The site on the mannitol-specific phosphotransferase enzyme IIA component, a bacterial sugar-transport protein, posed a problem of mixed chemistry. Exposed methionines and a phenylalanine lay among histidines, arginines and acidic loops, so a binder had to cover greasy patches without leaving the polar groups between them short of partners.

Target sequence: MAIITAALVRLNAVAESKEDAIKMAGDLLVQAGRVAPAYVEGMLARERTMSTYMGNGVAIPHGEFENRADIFETGISVVQIPAGIVWEDEERAYLVIGIAAKADEHITVLSNLAEVVEEEENVALLVQTTDPQVIIERLDRPVEEV

Starting binder, an 89-residue minibinder: SELIKKIRRIIRKILFFKLEIVEGTLLIAVDLRERIADALENGDAEGYDEEELKELDEILEKIQKEAEKERAEVRKIIKDFEELVEKYN

A model of the two together, with the target as the first chain:
Amino acid sequence: MAIITAALVRLNAVAESKEDAIKMAGDLLVQAGRVAPAYVEGMLARERTMSTYMGNGVAIPHGEFENRADIFETGISVVQIPAGIVWEDEERAYLVIGIAAKADEHITVLSNLAEVVEEEENVALLVQTTDPQVIIERLDRPVEEV
Amino acid sequence: SELIKKIRRIIRKILFFKLEIVEGTLLIAVDLRERIADALENGDAEGYDEEELKELDEILEKIQKEAEKERAEVRKIIKDFEELVEKYN
């Protein structure tokens, strides 16, 4: 099953707060059948433990170990927020990438995302695009490779 | 101030990945123990295979317990770090 589809991408969003953006990303995962609704509360709790801001305008909210039963299928969601939302230490997030990964895929999904968002040029492309396929092509990476 | 901001960012990266590694360890260990329990309950394993599965579960239990301790330690360090950051803001 593809870890990201057009249904998991929301372009041109406006978020009222960090928590609102996390809920948007989580709701995409719920609507796509990847997680139970309770997973969204897990994503909020995880952010309170330690911010999931990766730098370069990207945050990667995801759940905790205790939320594992709420994950039905591995998937990532993308909420594009061109105006940005304040996230951590006055840094802004322009891409909020929700993550739900089954047991042995967790680290691989995180590693693949880190490689893509490490380059500012990649993030700028994803923030500016009006085509969800651009996001899908850049982020749909093999989870069992490495 | 720029040096301090850089050091804070690096510490956050270190703690972020330490937390994610221990979370991943717990996920894998618990998943495998559940698979072993299911195999033993359903009679899918017999004889020496059943004994080996029980011994593997004992190892996984130790891995899980150690990872639970490490998770608590990492979370405490994260709390100490965030309190330090707040103190100097």

All structures and binding outcomes here were computed with a model, and none was measured. A script chose the substitutions, and each trial was built on and compared with the best design so far, called the template.

At the start, the binder's first helix made most of the contact. Its R12, L15 and F16 lay against the target's M50, its E20 met the target's R46, H62 and H106, and its E23, L26, L27 and V30 gathered around the target's F65. From the second helix, R71 and R75 reached the target's acidic E66 and E64.

## Trial 1: L15->P

With L15->P in the first helix, predicted binding was weaker. The leucine had rested against the target's M50, whereas the proline variant could not be placed reliably on the target. Proline lacks the backbone NH needed for helical hydrogen bonding, so a distorted helix may have mattered as much as the missing leucine.

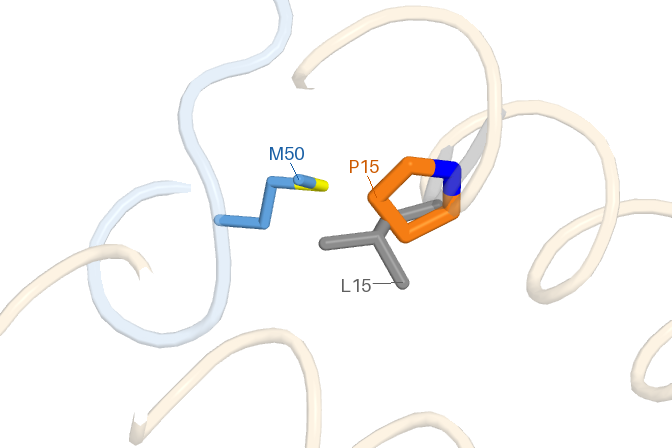
L15->P beside the target's M50, with the old side chain in gray, the new one in orange and target residues in blue. Only one of the repeated predictions is pictured each time, with dashes for its possible hydrogen bonds; the text counts only contacts that most of the models share.

## Trial 2: L56->K

L56->K, in the second helix, made predicted binding stronger and entered the template. Neither leucine nor lysine made lasting contact with the target, although the binder's R12 now packed against the target's E88 as well as pairing with its charge. The contacts did not explain how such a remote substitution helped.

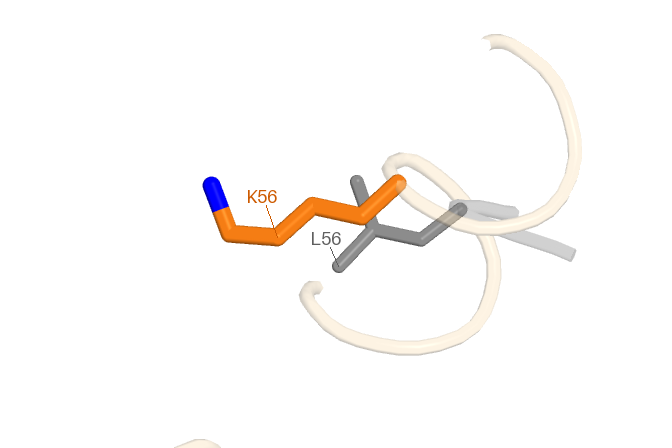
L56->K, with no target residue near enough to be drawn.

## Trial 3: L26->P

Predicted binding became much weaker with L26->P. Leucine had given the target's F65 ring a nonpolar surface to lie against, and with proline the model found no convincing arrangement of the complex. As at position 15, the likely cost was a disturbed first helix on top of a lost hydrophobic contact.

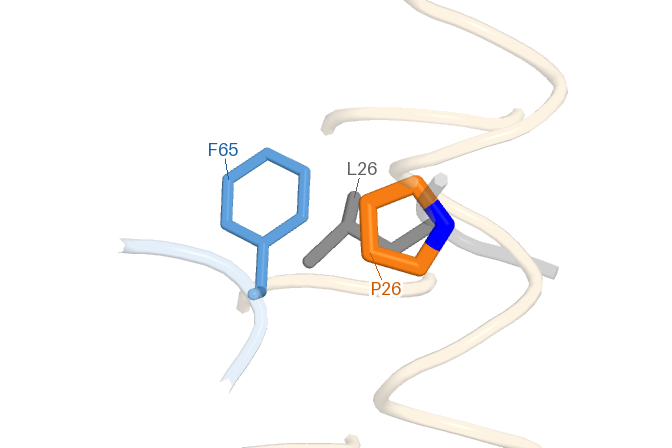
L26->P beside the target's F65.

## Trial 4: F16->D

F16->D left predicted binding much weaker. In the template, this first-helix ring nestled among the target's T52, M54, I60 and H62, but the aspartate variant had no well-defined binding mode. A short, charged side chain probably could neither fill that largely nonpolar hollow nor make up for the water it would shed on entering.

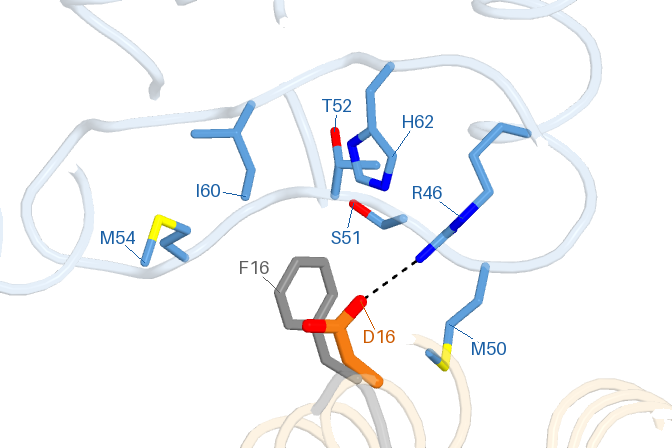
F16->D among the target's R46, M50, S51, T52, M54, I60 and H62.

## Trial 5: E20->D/D31->S/I78->M

The combination E20->D/D31->S/I78->M gave much weaker predicted binding. The binder's E20 had formed a salt bridge with the target's R46 and hydrogen bonds with H62 and H106. Its D31 had touched the target's A103, and its I78, in the second helix, had touched M50. The variant's position on the target was too uncertain to read new contacts, and this trial could not divide the blame.

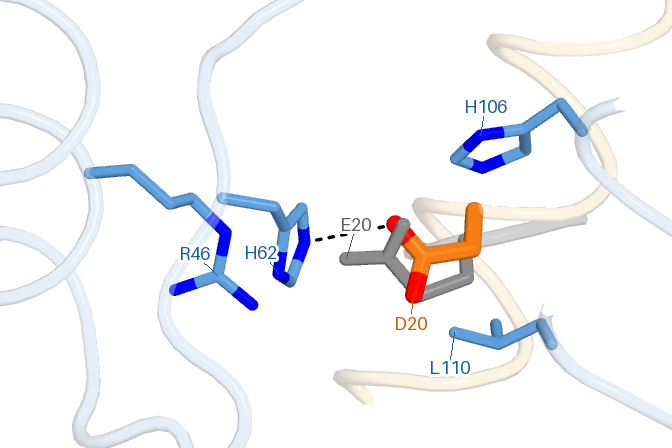
E20->D, one substitution of this trial, with the target's R46, H62, H106 and L110.

## Trial 6: E20->D

On its own, E20->D made predicted binding weaker. Aspartate kept the salt bridge to the target's R46, the hydrogen bond to H62 and the contact with L110, but lost the hydrogen bond to H106 and the packing against H62. The charge was the same and the side chain one methylene shorter, which suggested that glutamate's reach let it serve both histidines. The drop was smaller than in trial 5, so the other substitutions there probably added to the damage.

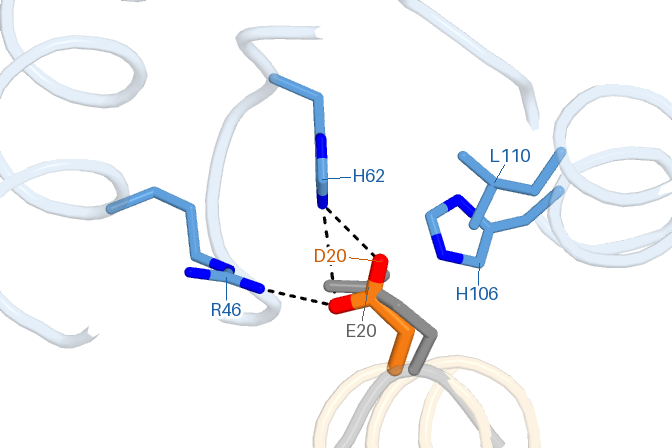
E20->D alone, with the target's R46, H62, H106 and L110.

## Trial 7: K76->E

After K76->E, predicted binding was essentially unchanged, and the template kept its lysine. Neither residue at this second-helix position engaged the target consistently, which probably explained why a full reversal of charge mattered so little.

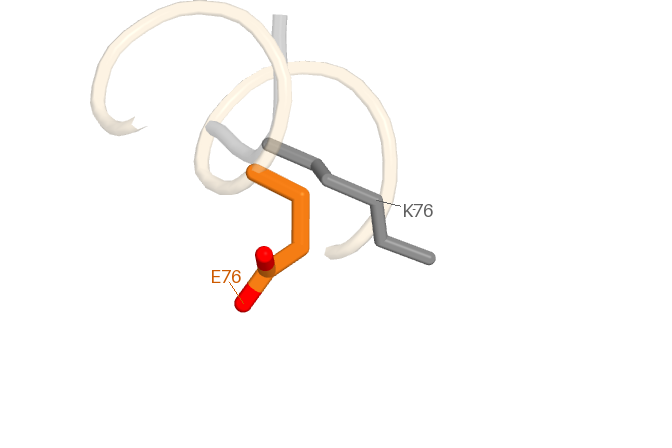
K76->E, with no target residue close enough to show.

## Trial 8: G24->K/R35->T/R71->Y

Much weaker predicted binding followed G24->K/R35->T/R71->Y. The binder's G24 had just grazed the target's H106 and I107, its R35 had no regular partner, and its R71 had formed a salt bridge with the target's E66. No dependable complex emerged for the variant. Lysine may have crowded a spot where glycine let the helix lie close, and tyrosine could not supply arginine's charge, but neither effect was isolated.

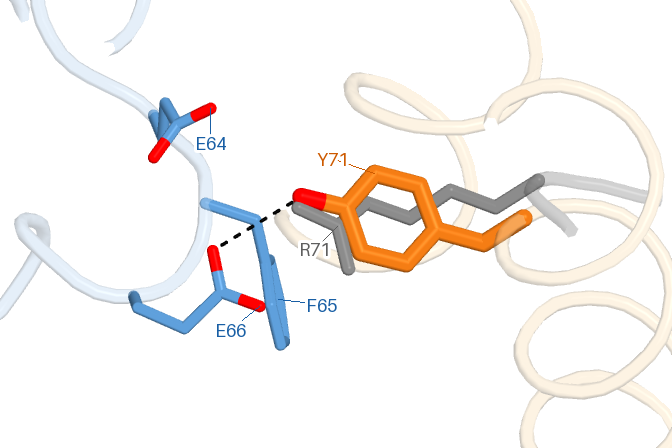
R71->Y, one substitution of this trial, near the target's E64, F65 and E66.

## Trial 9: R12->K/F16->L/E23->D

R12->K/F16->L/E23->D, all in the first helix, produced much weaker predicted binding. The binder's R12 had paired with the target's E88 and D89, F16 had occupied the hollow by M54, and E23 had hydrogen-bonded to the backbone of the target's F65. The model could not settle on a placement for the variant. Each replacement preserved charge or hydrophobicity while shrinking the side chain, so substitutions that looked conservative may together have spoiled the fit.

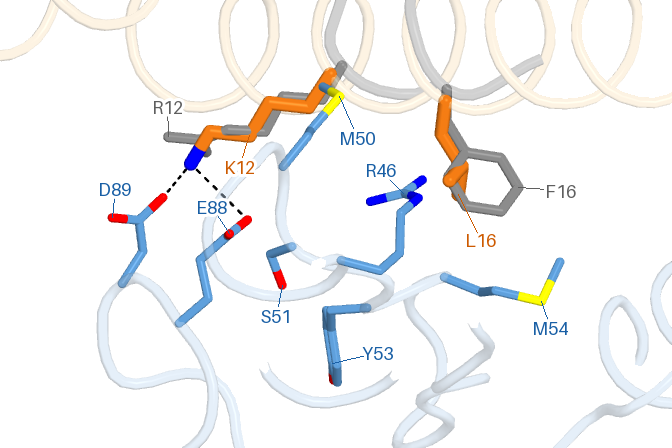
F16->L and R12->K with the target's R46, M50, S51, Y53, M54, E88 and D89.

## Trial 10: E23->V/E58->K/E83->D

Predicted binding was stronger with E23->V/E58->K/E83->D, and all three joined the template. Valine gave up the hydrogen bond to the backbone of the target's F65 but still packed against that residue, while the binder's R71 gained a salt bridge to the target's E64. Positions 58 and 83, in the second helix, had no persistent target contact before or after. A nonpolar residue beside an aromatic ring, with less negative charge near the target's acidic loop, was a plausible explanation, though valine was never tested alone.

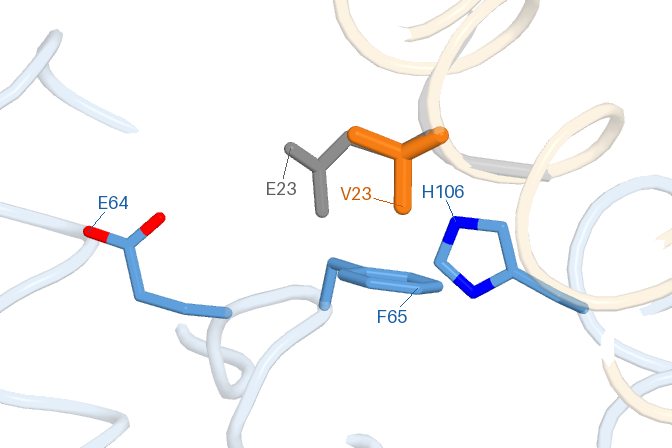
E23->V, one substitution of this trial, near the target's E64, F65 and H106.

## Trial 11: F17->A/I21->P/E82->S

With F17->A/I21->P/E82->S, predicted binding was much weaker. Alanine lost the contact that the binder's F17 had made with the target's M54, and proline, like the isoleucine before it, only brushed the target's I107. Serine removed a negative charge near the target's E88 and scarcely reached T49. Elsewhere, the binder's R12 came away from the target's M50, and its F16 from T52. Any relief of repulsion was apparently outweighed by the missing ring, the mid-helix proline or both.

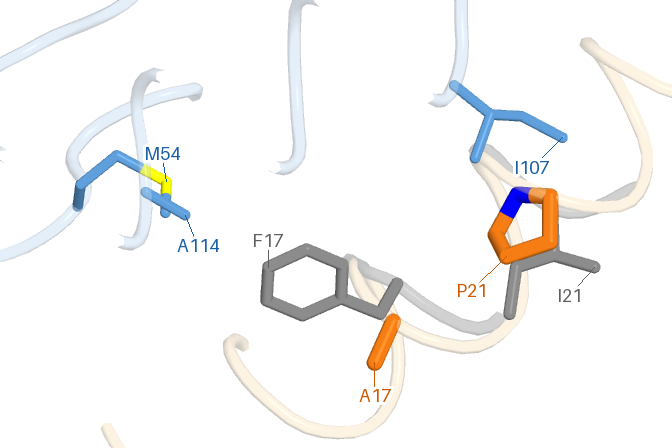
F17->A and I21->P with the target's M54, I107 and A114.

## Trial 12: R75->E

R75->E made no appreciable difference to predicted binding and was not retained. This second-helix arginine had packed against and hydrogen-bonded to the target's T49 and formed a salt bridge with E64. Glutamate merely skimmed T49, and the binder's R71 also lost its bridge to E64. These attractive-looking contacts evidently contributed little overall, perhaps because water competes well for exposed polar groups.

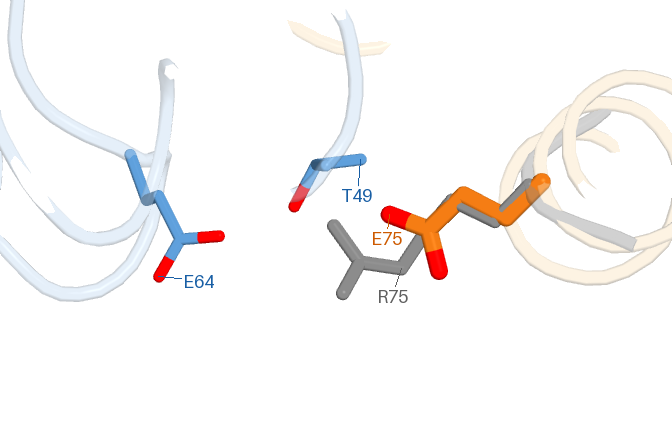
R75->E beside the target's T49 and E64.

## Trial 13: G24->R/V30->P/R75->M

G24->R/V30->P/R75->M resulted in much weaker predicted binding. The binder's G24 had lain close to the target's H106 and I107, V30 against F65, and R75 against T49 and E64, but the variant yielded no trustworthy docked structure. Since position 75 had just tolerated a charge reversal, the likelier culprits were the bulky arginine at 24 and the proline in the first helix. Their effects could not be separated.

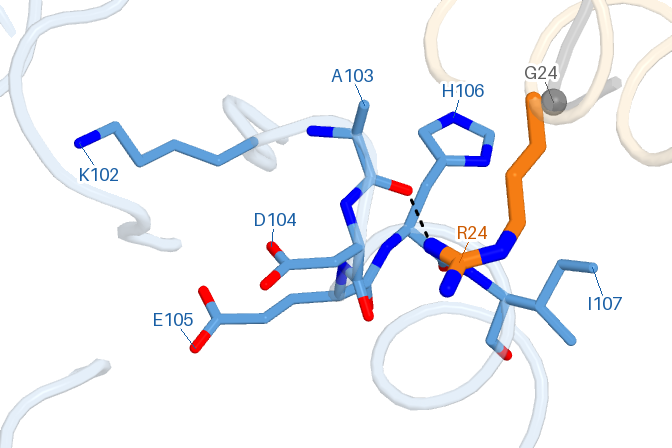
G24->R, one substitution of this trial, against the target's K102, A103, D104, E105, H106 and I107.

## Trial 14: L26->K

Predicted binding came out weaker for L26->K. Lysine still lay against the target's F65, as leucine had, so the mere presence of a contact did not account for the difference. Its flexible, charged side chain probably covered the ring less well than branched leucine. Lysine is comfortable in a helix, which fitted its smaller penalty compared with proline here.

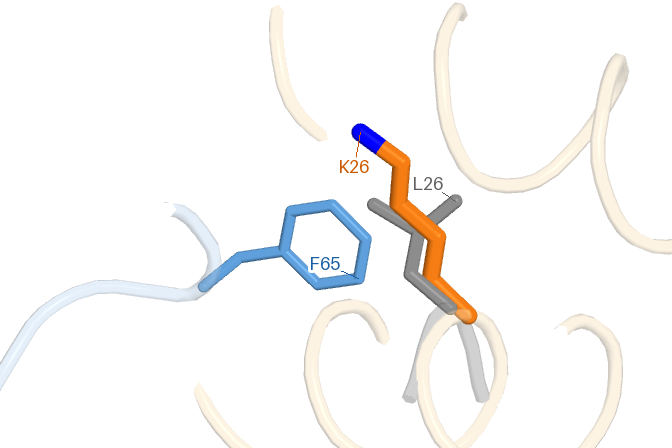
L26->K next to the target's F65.

## Trial 15: L27->K

L27->K, one position along, left predicted binding about the same, and leucine stayed in the template. Lysine preserved the packing against the target's F65, A103 and H106, lost that against R68, and added hydrogen bonds to H106 and the backbone of A101. The binder's I28 also gained contact with the target's D104. Unlike position 26, this one offered polar partners to the lysine, which may have offset the cost of bringing a charge into the interface.

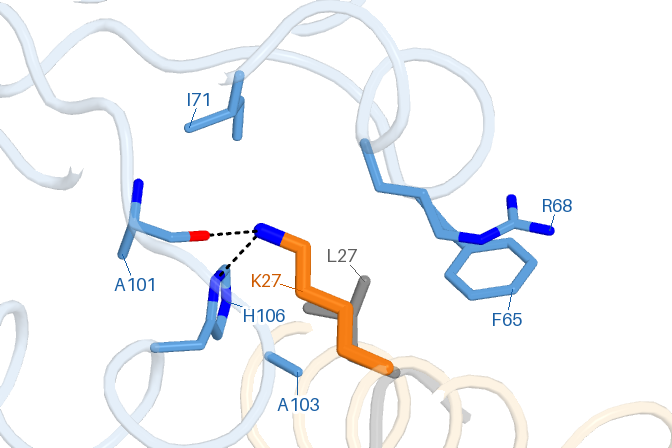
L27->K among the target's F65, R68, I71, A101, A103 and H106.

## Trial 16: K18->I

K18->I gave stronger predicted binding and was carried into the template. Neither side chain at this first-helix position held a contact with the target, but the binder's K13 gained a hydrogen bond to the backbone of the target's M54. Isoleucine may have subtly changed how the helix sat, although the contacts did not establish a mechanism.

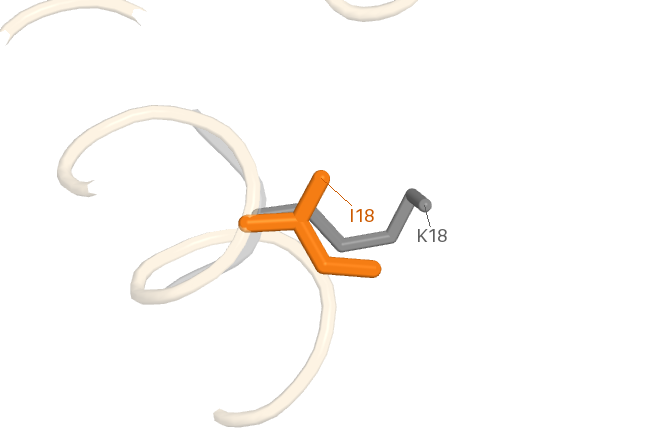
K18->I, with no target residue within drawing range.

## Trial 17: I78->A

Predicted binding held roughly level after I78->A, which was not kept. Alanine hardly reached the target's M50, where isoleucine had packed. The binder's R12 also left M50, and its R75 lost the hydrogen bond to the target's T49. However, the binder's F16 and L19 picked up contact with M50, suggesting that neighbouring side chains could share the job of covering this flexible methionine.

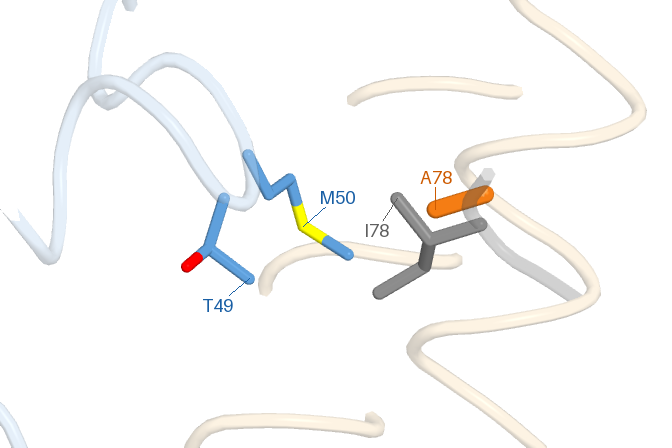
I78->A beside the target's T49 and M50.

## Trial 18: R8->H/V23->Q/K58->E

For R8->H/V23->Q/K58->E, predicted binding was much weaker. Histidine lost the binder's faint contact with the target's D89, and glutamine only grazed the target's E64 and F65, where valine had packed on F65. Position 58 remained out of contact. The hydrogen bonds from the binder's K13 to the target's M54 and from its R75 to T49 also disappeared. The result fitted a preference for valine at 23, but position 58 had changed alongside it, as in trial 10, and so had position 8.

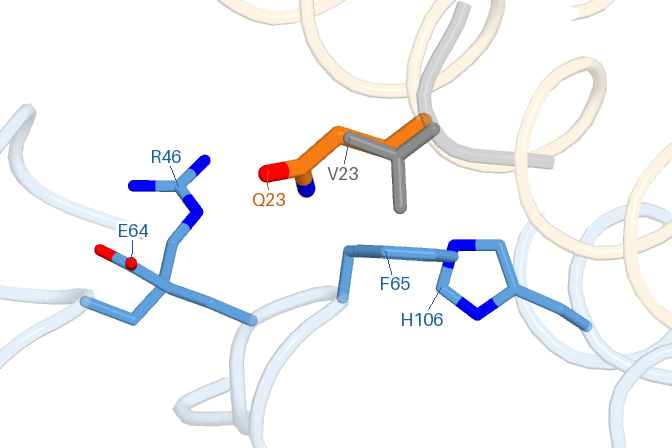
V23->Q, one substitution of this trial, near the target's R46, E64, F65 and H106.

## Trial 19: F16->W

F16->W led to weaker predicted binding. Tryptophan kept the contacts with the target's M54, I60 and H62 but exchanged T52 for L110. The larger ring apparently sat differently in the hollow. Together with the aspartate result, this suggested that the site selected for shape as well as hydrophobicity.

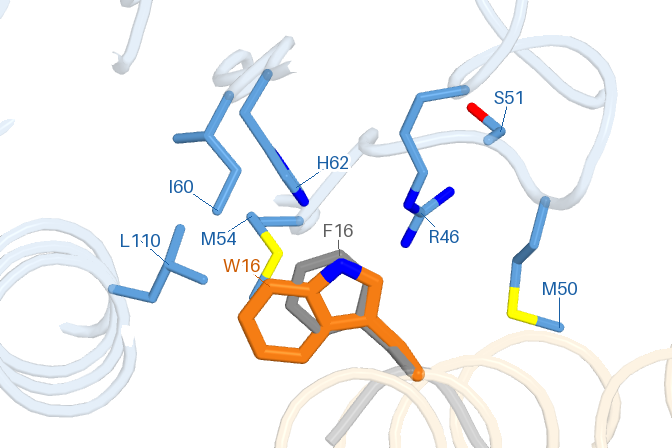
F16->W among the target's R46, M50, S51, M54, I60, H62 and L110.

## The resulting design

The best design was the template from trial 16, carrying K18->I/E23->V/L56->K/E58->K/E83->D. Its predicted binding was much stronger than the starting binder's, and its interface was modelled with confidence. Of these substitutions, only V23 directly contacted the target.

Final sequence: SELIKKIRRIIRKILFFILEIVVGTLLIAVDLRERIADALENGDAEGYDEEELKEKDKILEKIQKEAEKERAEVRKIIKDFEDLVEKYN

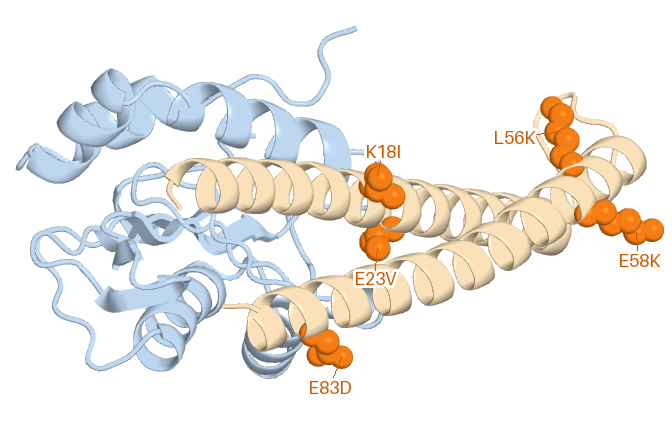
The whole final complex, with the target in pale blue, the binder in pale orange and side chains that differ from the start as orange spheres.

## What the target asked of a binder

The predictions favored an unbroken first helix carrying phenylalanine at 16, for the hollow lined by the target's T52, M54, I60 and H62, and glutamate at 20, long enough to join the target's R46, H62 and H106. They favored nonpolar cover for the target's F65, most clearly from leucine at 26 and probably from valine at 23, while position 27 accepted leucine or lysine. The binder's R12, facing the target's E88 and D89, and its L15, on M50, remained throughout, though their side-chain needs were not cleanly tested. Second-helix positions 75, 76 and 78 were forgiving, and K56 and I18 helped without touching the target.

The predictions argued against proline in the first helix, aspartate or tryptophan at 16, a shorter acid at 20 and lysine at 26. Large residues at 24 also looked risky, on the evidence of combined substitutions only, so glycine remained the safer choice there.